# Editing a helical minibinder against a reactive intermediate/imine deaminase

Let's start with a glutamate. It was the only residue of our target site that sat on a strand, amid loops and a short stretch of helix. The target was a reactive intermediate/imine deaminase from Pseudomonadota, or possibly one domain of it.

Here is the target: MLNVSRNLNLPHSPGIRAGDLIFLSGMVSVDPATGERSLGTVAHETRQILSNMAHMLESAGSSLERVVKINVLLYDMLEFENMNAVYREFFPHDPPARTTCGVQLSSGLKVEIDCIAIV

And here is the starting binder, with 94 residues: NELKKRLKEFIKEMKEENKEFKEQEKAMKENLKKIRKELEEEVKETGSEEAKEELREFEKTAKQEEKEFFFAKLQFIQGAHKTQNSMELEVAQQ

The two are predicted to dock like this:
Amino acid sequence: MLNVSRNLNLPHSPGIRAGDLIFLSGMVSVDPATGERSLGTVAHETRQILSNMAHMLESAGSSLERVVKINVLLYDMLEFENMNAVYREFFPHDPPARTTCGVQLSSGLKVEIDCIAIV
Amino acid sequence: NELKKRLKEFIKEMKEENKEFKEQEKAMKENLKKIRKELEEEVKETGSEEAKEELREFEKTAKQEEKEFFFAKLQFIQGAHKTQNSMELEVAQQ
Repeated sequence: MLNVSRNLNLPHSPGIRAGDLIFLSGMVSVDPATGERSLGTVAHETRQILSNMAHMLESAGSSLERVVKINVLLYDMLEFENMNAVYREFFPHDPPARTTCGVQLSSGLKVEIDCIAIV
Repeated sequence: NELKKRLKEFIKEMKEENKEFKEQEKAMKENLKKIRKELEEEVKETGSEEAKEELREFEKTAKQEEKEFFFAKLQFIQGAHKTQNSMELEVAQQ
């Protein structure tokens, strides 16, 4: 599907289309205007990630409403409700299946989210 | 030590590529702006329906080109930062 690694030879694809499904690699909080990490609270990072995910899905002919599965990776499970508060804004009705777990993330990053969507 | 060297080189390469994306984006927008101005002047000078239709088709194409560039940039940025995160964790485990 899409290979955006021009000079970096990345070991993974940012997204893969298989039939009617699109699989996005885990996304972290990045400001698309600057290309830099957009660090902050769990709420801030969740909002940045889901906004970027919406744009990526729309560019691929999908949308957040067509997402069927989400994994949310949190650096600290105590932040669960802070993530949820923002998450509900993006998935207000008929939300996708979701797994949420605590994992080690690189310093400064608090949230990583992937998805599977119908195109 | 070798992992740290690779990480430093990766970050340098990522920054250089990000700079190139910014330059390409600027060049693309400037080119689209130039073409738009030429088409708008033709519409103003002639008032023809053909000139108006050409401008409308250009705007559709320009929006699509900007969208595709934004998508490519975002995919690069996300992939690069995810790889950097993995390398940083690997270095920390040493």

That glutamate, E112, formed a salt bridge with the binder's K82. The binder's second helix made most of the contacts, while its first lay against loops around target L8 and T34. Every structure and every effect on binding you'll meet here was computed, and none was measured.

## M to Y at position 14

We begin in the binder's first helix, with M to Y at position 14. The predicted outcome for binding was an improvement. Methionine had only grazed target L8. Tyrosine rested against it and hydrogen-bonded to the backbone of target G35, so a ring tipped with a hydroxyl probably suited a spot between two loops. The edit was kept.

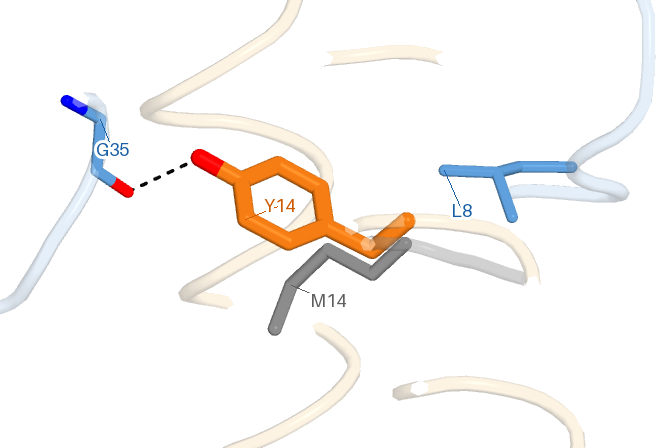
M to Y at position 14, with the old side chain in gray, the new one in orange and target L8 and G35 in blue. Here and below, any dashes link polar atoms that lie close in one sampled model; the description keeps to bonds found in a majority of the models.

## F to M at position 21, F to L at 70, E to F at 88

The variant with F to M at position 21, F to L at 70 and E to F at 88 was predicted to bind more weakly than the best design so far. It could not be placed reliably on the target. The phenylalanines had touched target V4, P32 and H55, and the glutamate had paired with target R37 and S106. Losing that salt bridge may have hurt, but we can't separate the edits. All were dropped.

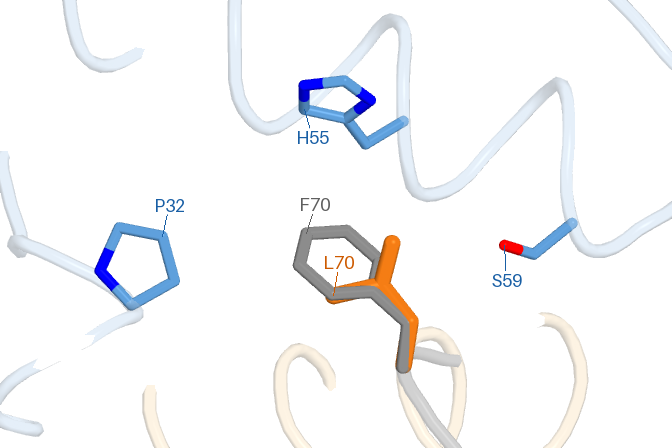
F to L at position 70, with target P32, H55 and S59.

## F to Y at position 70

With F to Y at position 70, predicted affinity held about steady. The ring kept target H55 but let go of P32, which binder L74 picked up. The hydroxyl found no partner, and phenylalanine stayed.

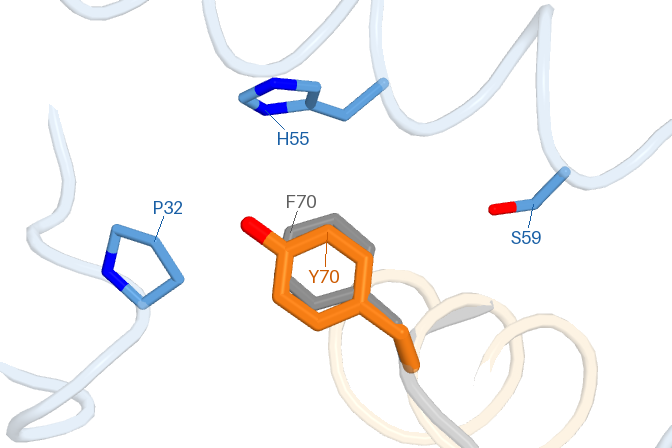
F to Y at position 70, with target P32, H55 and S59.

## F to Y at position 10, Q to K at 75, L to F at 89

The design with F to Y at position 10, Q to K at 75 and L to F at 89 engaged the target less strongly in the prediction. Binder Y10 lost target L10, K75 lost target V4, and F89 merely kept the leucine's partners. Thinner nonpolar contact may explain the decline, though no single edit can be blamed. None was kept.

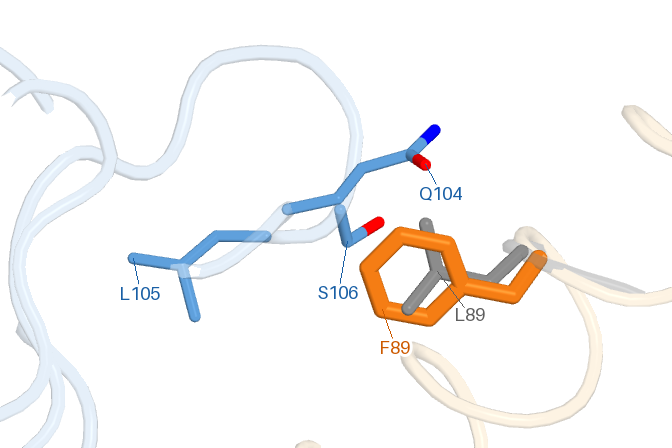
L to F at position 89, with target Q104, L105 and S106.

## N to F at position 18, F to V at 71

Now take N to F at position 18 with F to V at 71. The computed outcome was better binding. Position 18 traded a hydrogen bond to the backbone of target T34 for a ring lying across T34 and G35, plausibly a good fit because glycine leaves room. In the second helix, valine kept target M56 and S59, exchanging A60 for H55. Both edits went forward, with the credit shared.

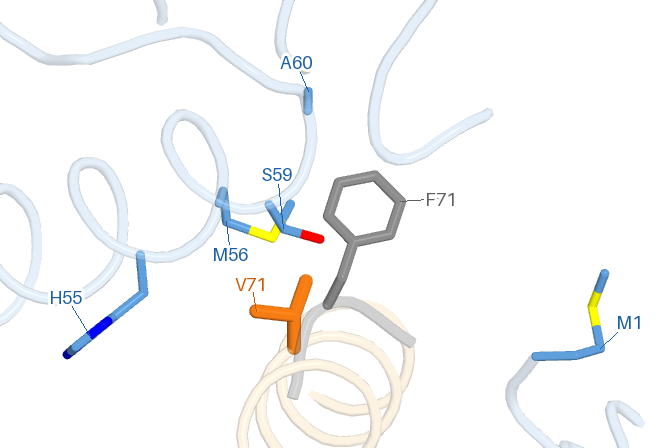
F to V at position 71, with target H55, M56, S59 and A60.

## F to M at position 21, F to P at 70, A to D at 72

The variant with F to M at position 21, F to P at 70 and A to D at 72 was predicted to be a far weaker binder. No trustworthy complex emerged. The edits removed the rings against target V4, P32 and H55, and put a charge where alanine had skimmed L2 and R6. Proline disrupts helices, making it a suspect, though an unproven one. The set was discarded.

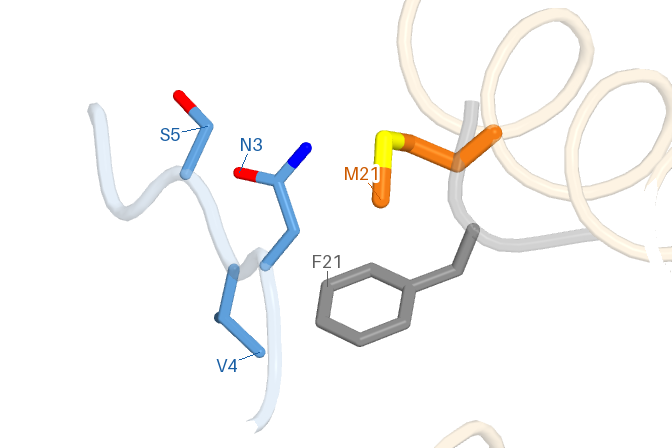
F to M at position 21, laid onto the earlier design's pose, with target N3, V4 and S5.

## N to H at position 85

For N to H at position 85, expected affinity was about unchanged. Histidine gave up the asparagine's hydrogen bond to target R37, made one to the backbone of S106, and added L105 to its neighbors. That looked like an even trade, and asparagine stayed.

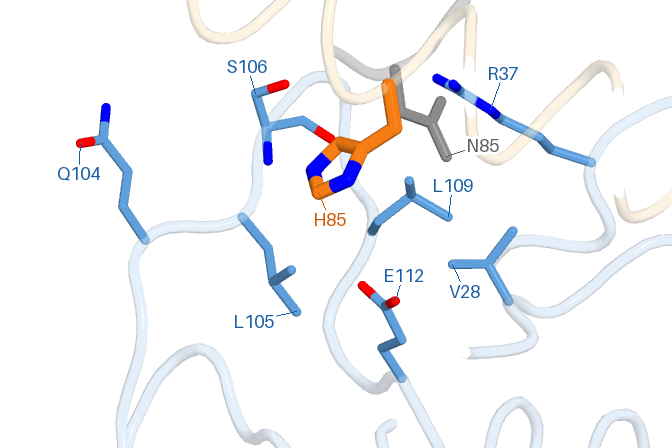
N to H at position 85, with target R37, L105, S106 and L109.

## Q to N at position 78

The design with Q to N at position 78 was modelled to engage the target about as strongly as the best design so far. The shorter amide held on to target M27 and the V28 backbone, gained a hydrogen bond to the G26 backbone, and lost V30. Elsewhere, binder E88 lost its bond to target S106. The edit wasn't adopted.

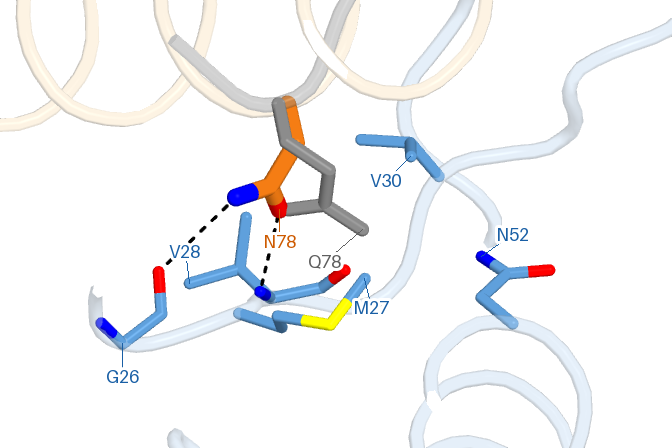
Q to N at position 78, with target G26, M27, V28 and V30.

## I to V at position 77

Next came I to V at position 77. The predicted outcome was essentially no change. Valine still touched target V30 and G35 but fell short of P32, which binder L74 covered instead, perhaps compensating. Isoleucine remained.

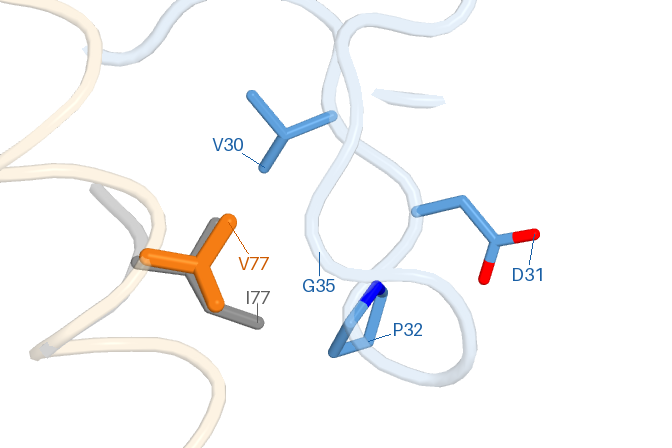
I to V at position 77, with target V30, P32 and G35.

## F to V at position 18, A to M at 72, L to Y at 74

The variant with F to V at position 18, A to M at 72 and L to Y at 74 was a far weaker binder by prediction. Binder Y74 actually added target M27 and P32 and a hydrogen bond to N52, while M72 hardly reached the target. But V18 lost most of the ring's hold on target T34 and G35. That loss, or crowding by the tyrosine, may have outweighed the additions. All were dropped.

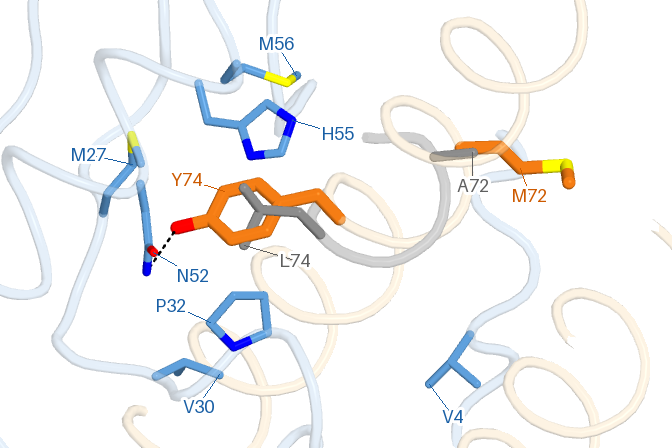
L to Y at position 74 and A to M at 72, with target V4, M27, P32, N52 and M56.

## F to W at position 76, Q to R at 78

With F to W at position 76 and Q to R at 78, predicted affinity fell sharply. The binder's placement became uncertain. Phenylalanine had leaned on target L8, and glutamine had fitted against M27, V28 and V30. Both replacements were larger, so crowding is a reasonable guess. Neither was kept.

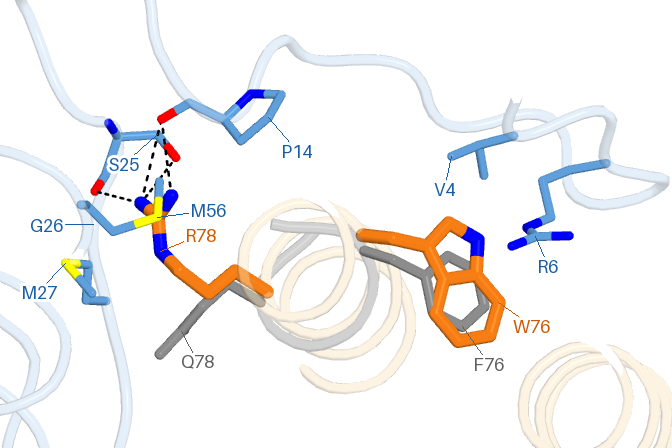
Q to R at position 78 and F to W at 76, with target V4, P14, G26, M27 and M56.

## K to R at position 73

The design with K to R at position 73 engaged the target about equally well in the prediction. Arginine kept the hydrogen bond to the backbone of target P32 but lost the lysine's snug contact with that residue. Either donor apparently served, and lysine stayed.

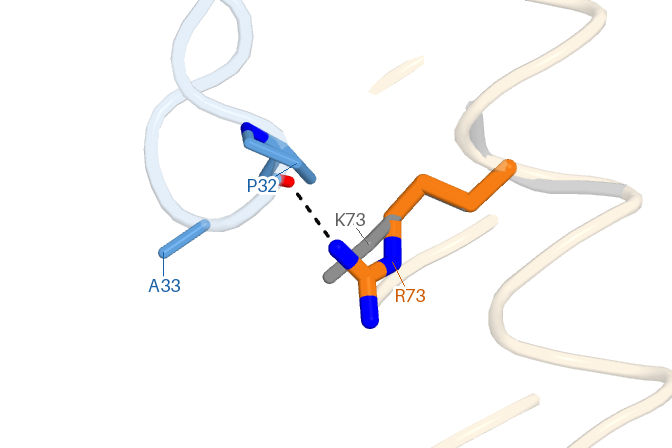
K to R at position 73, with target P32 and A33.

## F to L at position 10, E to Y at 68

Consider F to L at position 10 with E to Y at 68. The computed outcome was a large decline, with no dependable binding arrangement. The phenylalanine had spanned target L8 and L10, whereas the glutamate only brushed L2. That points toward the lost ring, without isolating it. Both edits were set aside.

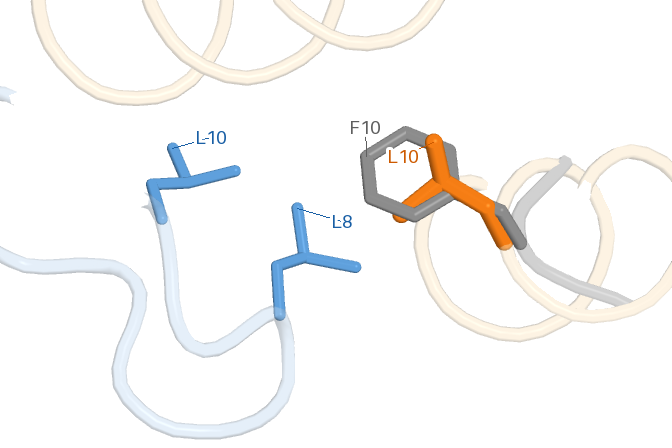
F to L at position 10, with target L8 and L10.

## A to V at position 80

The variant with A to V at position 80 was predicted to be a weaker binder. Like alanine, valine made only faint contact with target L8 and L10, so the contacts don't really explain this. Valine's poorer fit in helices might have contributed. Alanine stayed.

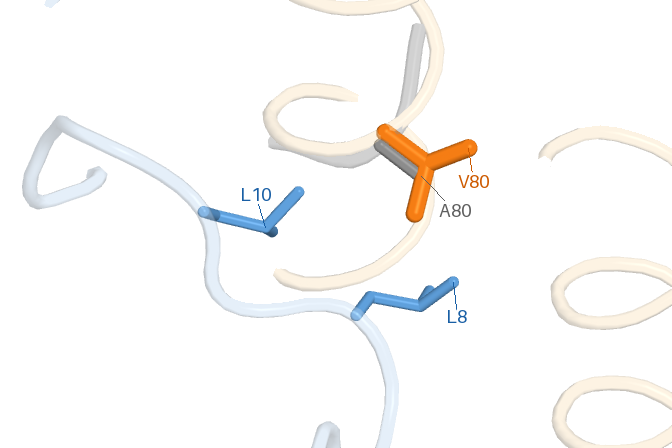
A to V at position 80, with target L8 and L10.

## I to V at position 77, N to H at 85, Q to N at 93

For I to V at position 77, N to H at 85 and Q to N at 93, predicted affinity improved. Binder V77 and H85 made the contacts we saw earlier, and N93 turned a glancing touch on target Q104 into a hydrogen bond. The first two edits had each been neutral, but N93 was never tried alone, so the gain could reflect that bond or the combination. All three went forward.

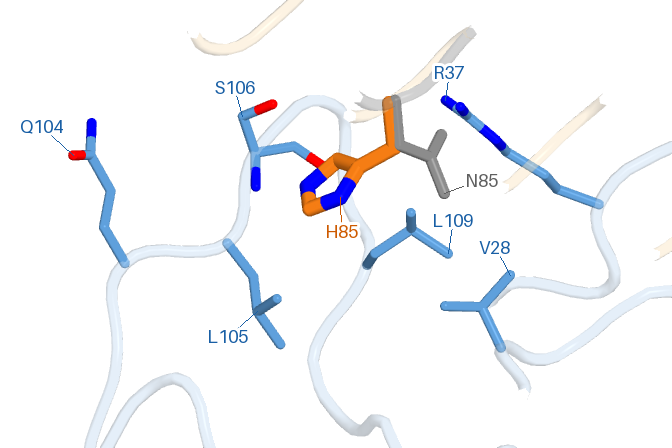
N to H at position 85, with target R37, L105, S106 and L109.

## Q to N at position 78

On this new background, the design with Q to N at position 78 was predicted to engage the target more strongly than the best design so far. Asparagine again bonded to the backbones of target G26 and V28. Binder K82 bonded to G26, as it had with this edit before, but now also settled against G26 and V28. Since the same edit had been neutral earlier, its value apparently depended on the rest of the binder. It was kept.

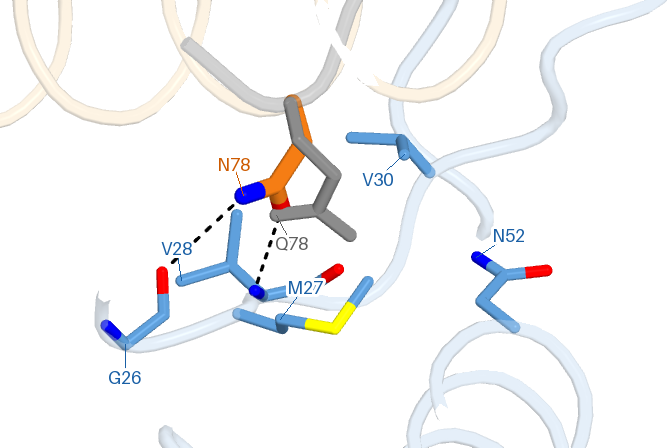
Q to N at position 78, with target G26, M27, V28 and V30.

## What this target wanted

That last design was the overall best, with a confidently modelled interface and far better predicted binding than the start.

Here is its sequence: NELKKRLKEFIKEYKEEFKEFKEQEKAMKENLKKIRKELEEEVKETGSEEAKEELREFEKTAKQEEKEFFVAKLQFVNGAHKTQHSMELEVANQ

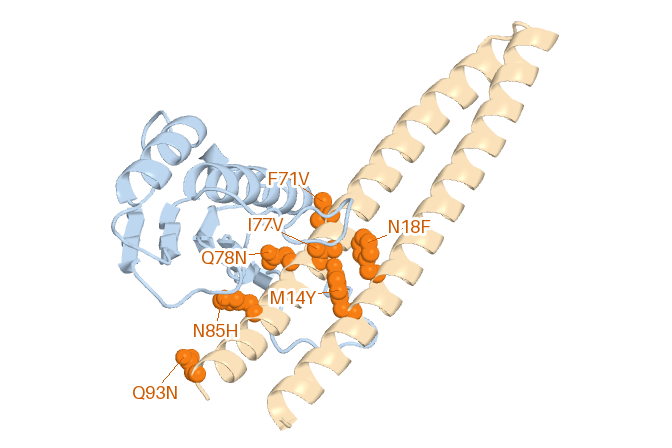
The whole final complex, with the target in pale blue, the binder in pale orange and the side chains that differ from the start as orange spheres.

So what did the predictions favor? On the binder's first helix, they favored rings: F10 against target L8 and L10, Y14 bridging L8 and G35, and F18 over T34 and G35. The second helix supplied nonpolar contact, with an aromatic at 70, L74 against target M27 and M56, and F76 against L8. Valine sufficed at 71 and 77.

Further along, the favored side chains were mostly polar. Binder N78 bonded to the backbone of target G26 and V28, H81 to G35 and R37, H85 to S106, and N93 to Q104. Binder K82 and E88 answered the charges of target E112 and R37.

The predictions argued against valine at 80. More tentatively, because those edits came in groups, they argued against shrinking the rings at 10, 18 and 21, putting leucine or proline at 70, adding bulk at 74, 76 or 78, and removing the charge at 88.